# Changing the interface of an antibody Fv against UPF0738 protein A6K24_07015

The target was UPF0738 protein A6K24_07015 from Metabacillus: MNKRVELTKAMIDNNSLILHPESNSIEMQGLQAKGQMLVDSDQLAFIYILETADEFVYAGLPHTIWTELREAKDKGLKVILQIKEQNLELVELFDELDYLLENIKGNANYGEEMEKKVVELFSLT

The starting Fv, with heavy (HC) and light (LC) chains each numbered sequentially: VH: EVQLVESGGGLVQPGGSLRLSCAASGFTSRLSDTHWVRQAPGKGLEWVASIPLILISASYADSVKGRFTISADTSKNTAYLQMNSLRAEDTAVYYCARNDAYDINGVQFDYWGQGTLVTVSS VL: DIQMTQSPSSLSASVGDRVTITCRASQSIKNELAWYQQKPGKAPKLLIYSASTLRSGVPSRFSGSRSGTDFTLTISSLQPEDFATYYCQQNYNEPYTFGQGTKVEIK

Predicted starting complex, target first:
Amino acid sequence: MNKRVELTKAMIDNNSLILHPESNSIEMQGLQAKGQMLVDSDQLAFIYILETADEFVYAGLPHTIWTELREAKDKGLKVILQIKEQNLELVELFDELDYLLENIKGNANYGEEMEKKVVELFSLT
Amino acid sequence: EVQLVESGGGLVQPGGSLRLSCAASGFTSRLSDTHWVRQAPGKGLEWVASIPLILISASYADSVKGRFTISADTSKNTAYLQMNSLRAEDTAVYYCARNDAYDINGVQFDYWGQGTLVTVSS
Amino acid sequence: DIQMTQSPSSLSASVGDRVTITCRASQSIKNELAWYQQKPGKAPKLLIYSASTLRSGVPSRFSGSRSGTDFTLTISSLQPEDFATYYCQQNYNEPYTFGQGTKVEIK
């Protein structure tokens, strides 16, 4: 059973995209960035995989932050999850995102709304 | 064109072993989840095992747990089902199936192979 | 385990008939239900996923719906190529259980 946290706040700060969770329900202690991503087509979100000692945590990247995500990707910025002044780099995020964007384009298995949103907000032609 | 081809089925005595292969072609550079589903003669479909290649963690139906092992070789774009301690009730056509998406909401089986028959009989 | 109760187990119908097949989950599975068609000697083929989403290339005479834990596959006007066995599958939790199947036969 996978825990889910939504990263609904995004800000670009010099050379980094800083992401914050919507709630304080998650702690940084023992949390590791797995460098893997999935899609949540129902919520129009990408998911970055985090892990604690015994479970995965799904970090949601909802479409409401995709404008910042695209800008950071285009600039080659680091992506940082910040919880209470502690930082965790979300390694491989843009490599995984590039793969998913390519896989979603023209793929009906993700659903029409997800494909349209991705093409629009990431300017895929 | 996406294709899945099973092989390795055959006739085996109870207590014996077989190894099934599921070779994939036409997929992108990364393997997605691979599933095994079986169908006994004249019966319905039964999920057997899955390996989610992104997370490399296999799962099994209770009826085969401890006897079957699912694995994958990404360099060959091939998944395997090692079947040990076979029983008469394991007699079935074995299909491999895959999802062509990385969507948490889409664990449906988009692509299926043609199936390979396993017969366990004295 | 989530049990999927599918009915009827078989039915006879004529070309042009409206056919309805039902599947009931033993607990909530949200919309995580797929429908498959299988013809004799062939592998299953995905028709509908997420309860009501038609897979690309599947004719529009096929539709799916959900009411709570009850799911329905409807064929609005049966065609000769639709005589097959149909299965539902929940893909909410492992084990990904299937219904018992519904054989649609020519009358």

All structures and binding outcomes here came from computation, not measurement.

## HC D100N/G106N with LC E32K

In the starting design, the first reference, HC D100 hydrogen-bonded through its backbone to target N107, HC G106 had no steady contact, and LC E32 sat near the like-charged target D42. The three changes together were predicted to be beneficial, and this mutant became the reference.

LC K32 formed a salt bridge with target D42, the HC N100 backbone bonded to target N103 and N107, and HC N106 bonded to target S41 and the N109 backbone. Turning repulsion into attraction plausibly contributed, though no change was tested alone.

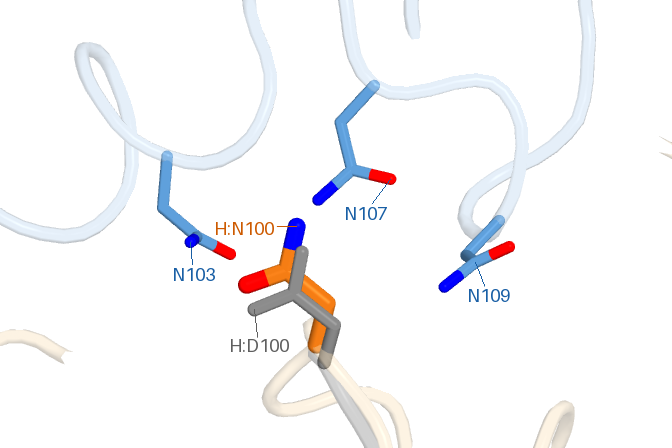
HC D100N near target N103, N107 and N109, with the old side chain gray, the new one orange and target residues blue. The close-ups each come from a single predicted structure, whose polar contacts are dashed; the text counts only contacts that most of the models share.

## HC T28G/I56V/Y102F

HC T28 and Y102 both hydrogen-bonded to target Y99, and HC I56 touched target F56. HC Y102, in CDR-H3, also lay against target Y99, L100 and N103, with backbone bonds to target V39 and Y110. The mutant was predicted to be neutral, so the reference stood.

HC G28 and V56 lost their contacts, while HC F102 kept everything except the bond to target Y99. The tyrosine hydroxyl therefore seemed dispensable.

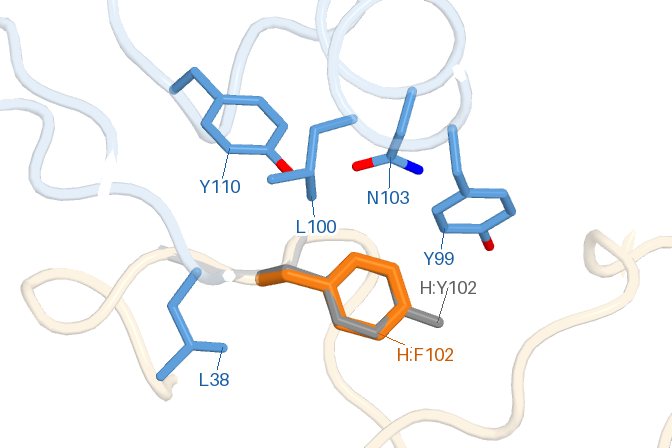
HC Y102F among target L38, Y99, L100, N103 and Y110.

## HC I54L/A101S/Y102R

HC I54, in CDR-H2, rested on target I49, F56 and Y58, HC A101 on target Y110, and HC Y102 on the helix bearing target Y99. These changes were expected neither to help nor to hurt, and were not kept.

HC L54 shifted to target Q36 and L38, and HC S101 stayed on target Y110. HC R102 retained both backbone bonds, packed against target L38, Y99 and L100, bonded to the target M37 backbone and paired with target E96. Arginine's long aliphatic stem probably stood in for the ring.

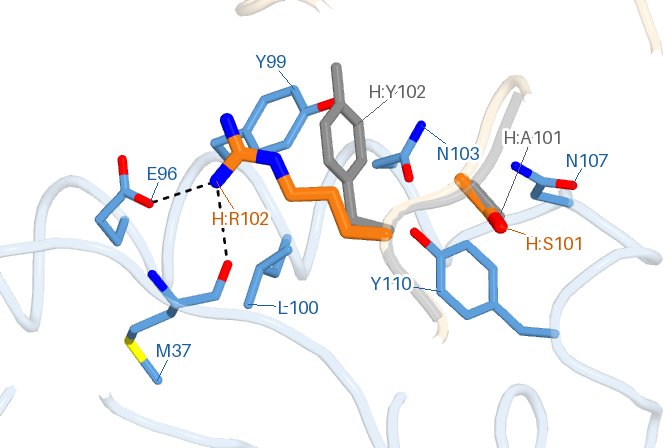
HC Y102R/A101S with target M37, E96, Y99, L100 and Y110.

## HC I54Y

This single change replaced the isoleucine lying on target strand residues I49, F56 and Y58. The prediction was neutral, leaving the reference in place.

HC Y54 touched target Q36, L38 and I49, while HC L53 lost target L38. As with leucine, one set of packing contacts was apparently traded for a comparable one.

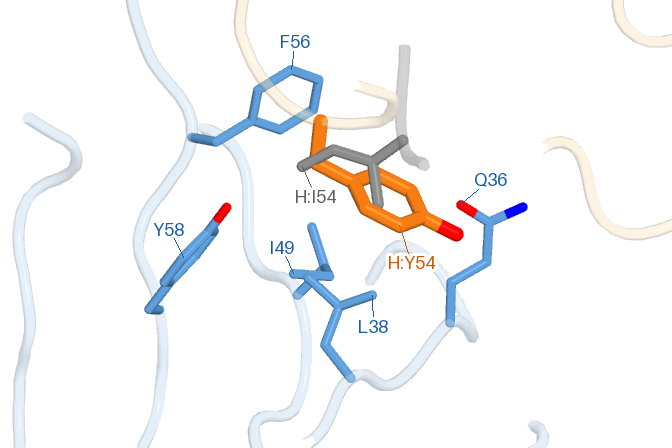
HC I54Y beside target Q36, L38, I49, F56 and Y58.

## HC N100R/A101P with LC Y49L

The HC N100 backbone bonded to target N103 and N107, and HC A101 touched target Y110. Framework residue LC Y49 lay against target A108 and N109, bonding to the former's backbone. The mutant was expected to hurt badly and was dropped.

HC R100 and P101 only grazed the target, and LC L49 kept just its contact with target N109. Several contacts elsewhere also disappeared. Proline restricts the backbone and may have distorted CDR-H3, but the bulky arginine or the missing tyrosine hydroxyl could also have been responsible.

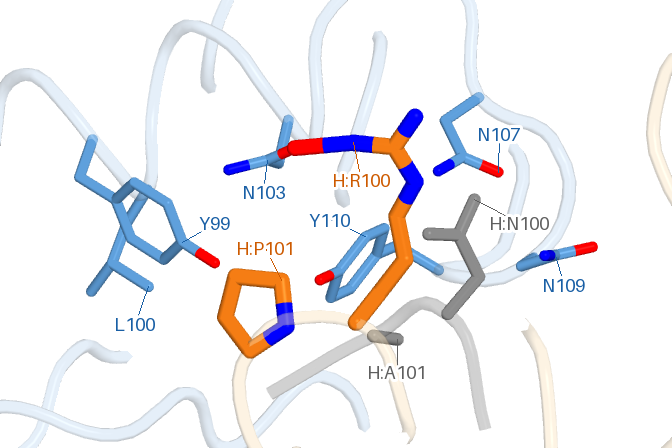
HC N100R/A101P facing target N103, N107, N109 and Y110.

## HC I56L/N100T/D103H

HC D103 bonded to both the side chain and backbone of target S41 and packed against target Y110. HC I56 touched target F56, and HC N100 made its two backbone bonds. This combination was predicted to be strongly deleterious, and the reference was retained.

HC H103 touched target V39 and Y110 but made neither bond to target S41. HC L56 lost contact, whereas HC T100 still bonded to the target. A likely cost was that the imidazole could not reproduce the bonds of a short polar side chain.

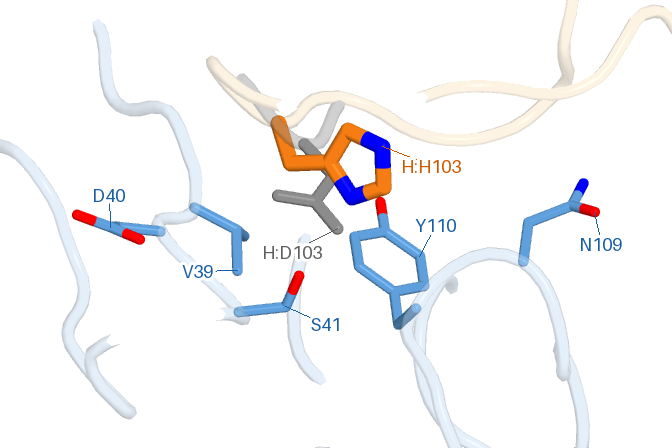
HC D103H with target V39, D40, S41, N109 and Y110.

## HC L55D/N105Y with LC K32I

HC L55 had no steady contact, HC N105 bonded to target D40 and touched target D42, and LC K32 formed the salt bridge to that same D42. The changes were expected to hurt and were not carried forward.

HC Y105 still bonded to target D40, but HC D55 and LC I32 made no lasting contact, and HC N106 lost its bond to target N109. Losing the positive charge beside this acidic loop was a plausible cause, though not an isolated one.

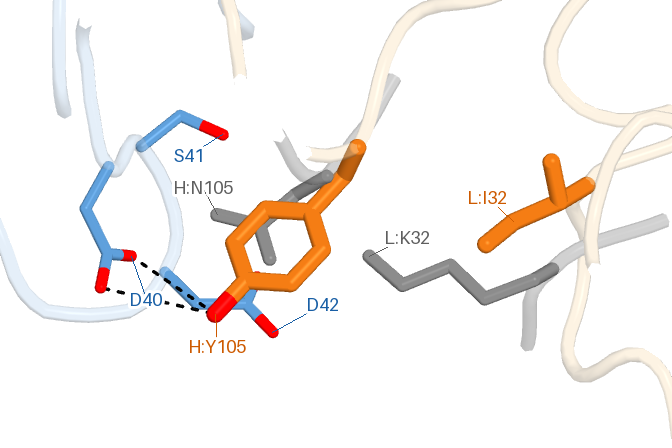
HC N105Y and LC K32I at target D40, S41 and D42.

## HC R30Y/Y102D/D103M

HC R30, in CDR-H1, formed a salt bridge with target E96 and leaned on target Y99. HC Y102 packed against the same helix, and HC D103 held target S41. The result was predicted to be severely deleterious, so the mutant was discarded.

No reliable complex emerged, leaving no new contacts to read. Putting a short, charged aspartate against a largely nonpolar patch may have compounded the removal of the salt bridge and the serine's hydrogen-bond partner.

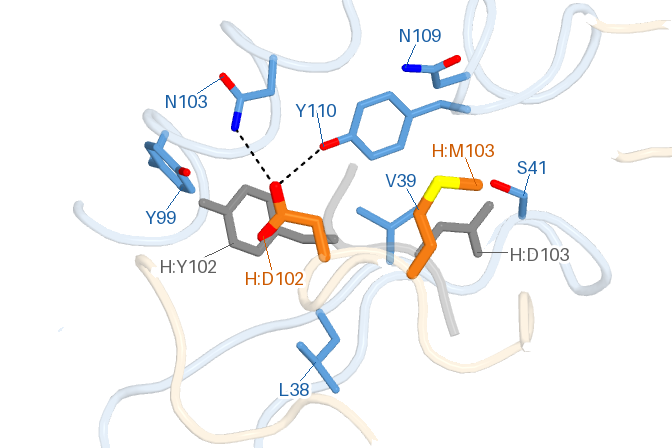
HC Y102D/D103M with target L38, V39, S41, Y99 and Y110.

## HC R30G/Y102N/I104T

HC I104 nestled against target L38, D40 and I47 and, like HC Y102, paired backbone to backbone with target V39. HC R30 engaged target E96 and Y99. Changing all three was expected to hurt greatly, and the reference stayed.

The Fv could not be placed with confidence. All three side chains had become smaller, so lost packing was a reasonable guess.

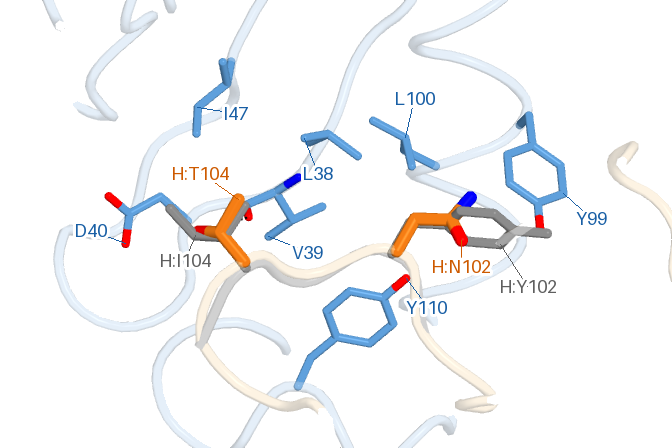
HC Y102N/I104T with target L38, V39, I47, Y99 and L100.

## HC N106L

HC N106 bonded to target S41 and the backbone of target N109, which it also packed against. Leucine was predicted to be neutral and was not adopted.

HC L106 kept only the packing, while HC D103 gained contact with target V39 and HC I104 with target Y58. Either the asparagine's bonds mattered little or the added packing offset their loss.

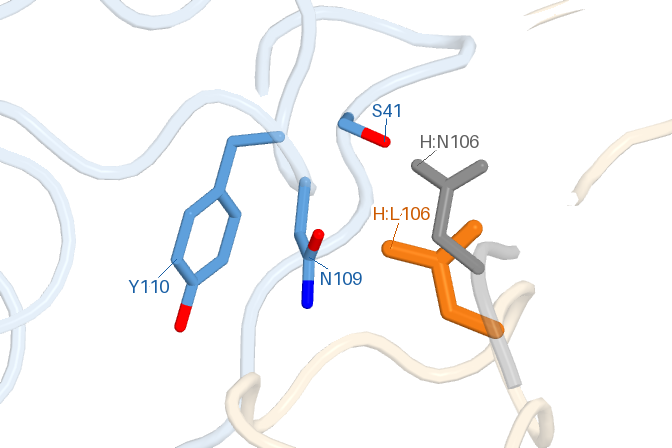
HC N106L next to target S41, N109 and Y110.

## HC R30Q/N100Y/N105Y

HC R30 paired with target E96, the HC N100 backbone bonded to target N103 and N107, and HC N105 bonded to target D40. This mutant was predicted to be highly deleterious and was set aside.

Its binding mode was too uncertain to interpret. Since HC Y105 had fitted into an earlier complex, suspicion fell more on the added bulk at HC 100 or the lost charge at HC 30.

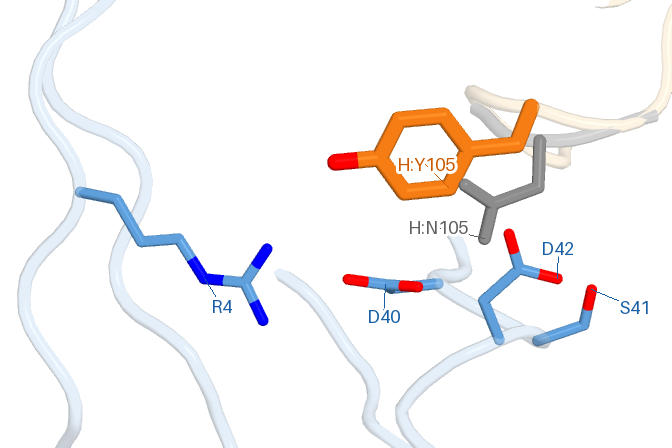
HC N105Y with target R4, D40, S41 and D42.

## HC D103N

HC D103 bonded twice to target S41, which lies between target D40 and D42, and touched target Y110. Swapping acid for amide was expected to help, making this mutant the new reference.

HC N103 kept both bonds and added two more, to the side chain and backbone of target N109. HC A101 and N106 also gained contacts with that residue, although HC D110 lost its bond to it and LC Y49 its bond to target A108. Asparagine probably suited the site because it preserved the shape, added a hydrogen-bond donor and removed a negative charge near an acidic loop.

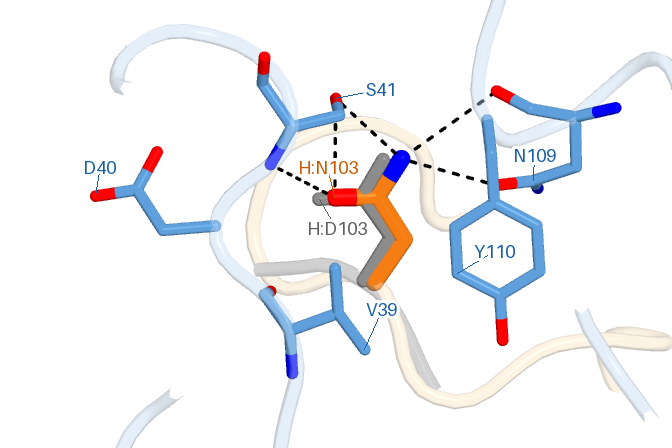
HC D103N among target V39, D40, S41, N109 and Y110.

## HC L31N/P52N/V107K

HC L31, P52 and V107, one in each heavy-chain CDR, had no steady contact with the target. Their replacement was predicted to be beneficial, and all three changes entered the reference.

HC N31 merely brushed target Q36, and HC N52 and K107 made no stable contact. Elsewhere, HC T28 bonded to target N103 and LC Y49 regained its bond to target A108, while HC N103 and Q108 each lost a bond to target N109. These contacts did not explain the gain; an effect on loop shape was possible.

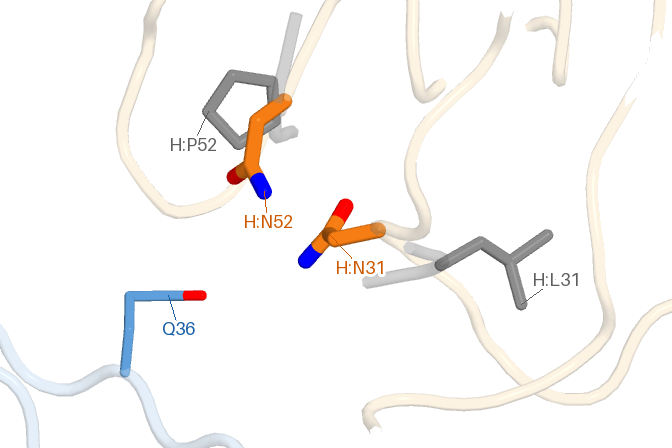
HC L31N/P52N with target Q36.

## HC S29Y/R30F/I104N

In the updated reference, HC S29 skimmed target N103, and HC R30 bonded to and packed against target Y99. HC I104 contacted target L38, D40, I47 and Y58 and kept its backbone pairing with target V39. The changes were expected to hurt severely and were rejected.

No dependable pose was found. A polar amide probably suited the hydrophobic surface under HC 104 poorly, though the two new CDR-H1 aromatics may have contributed.

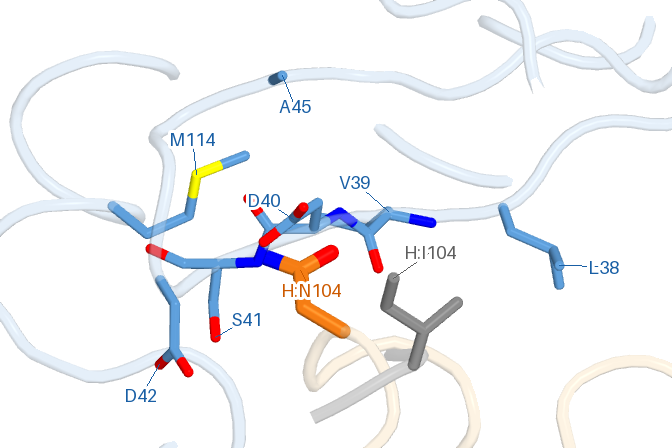
HC I104N, laid onto the earlier design's pose, with target L38, V39, D40, S41 and D42.

## The final design

The best design carried HC L31N/P52N/D100N/D103N/G106N/V107K and LC E32K. Together these were predicted to be strongly beneficial relative to the start, with a confidently modelled interface.

Final sequence: VH: EVQLVESGGGLVQPGGSLRLSCAASGFTSRNSDTHWVRQAPGKGLEWVASINLILISASYADSVKGRFTISADTSKNTAYLQMNSLRAEDTAVYYCARNNAYNINNKQFDYWGQGTLVTVSS VL: DIQMTQSPSSLSASVGDRVTITCRASQSIKNKLAWYQQKPGKAPKLLIYSASTLRSGVPSRFSGSRSGTDFTLTISSLQPEDFATYYCQQNYNEPYTFGQGTKVEIK

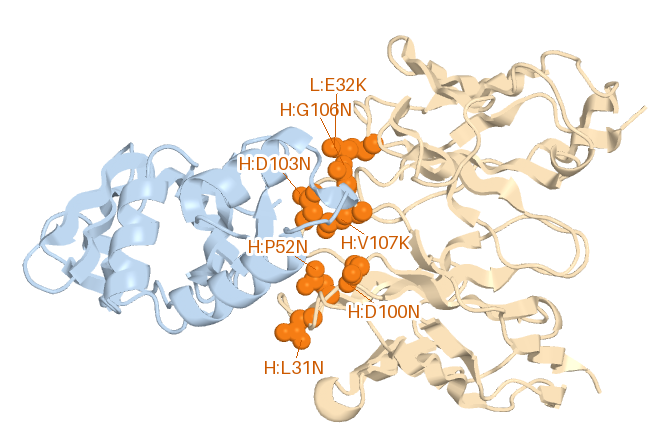
The final complex, with the target pale blue, the Fv pale orange and side chains that differ from the start as orange spheres.

## What this target wants from a binder

The predictions favored a CDR-H3 whose backbone paired with target V39 at HC 102 and 104. HC 102 accepted large side chains able to pack against target Y99 and L100 (tyrosine, phenylalanine or arginine), while isoleucine at HC 104 covered target L38 and I47. Around the acidic target loop from D40 to D42, they favored a neutral amide at HC 103, the only gain traced to a single change, and probably a positive charge at LC 32. HC 54 and 106 were more forgiving.

The predictions disfavored mutants with small polar residues at HC 102 or 104, larger residues at HC 103, proline at HC 101, or replacements for HC R30, HC N100 or LC Y49. Each of those changes came with others, so these cautions apply most firmly to the combinations tried.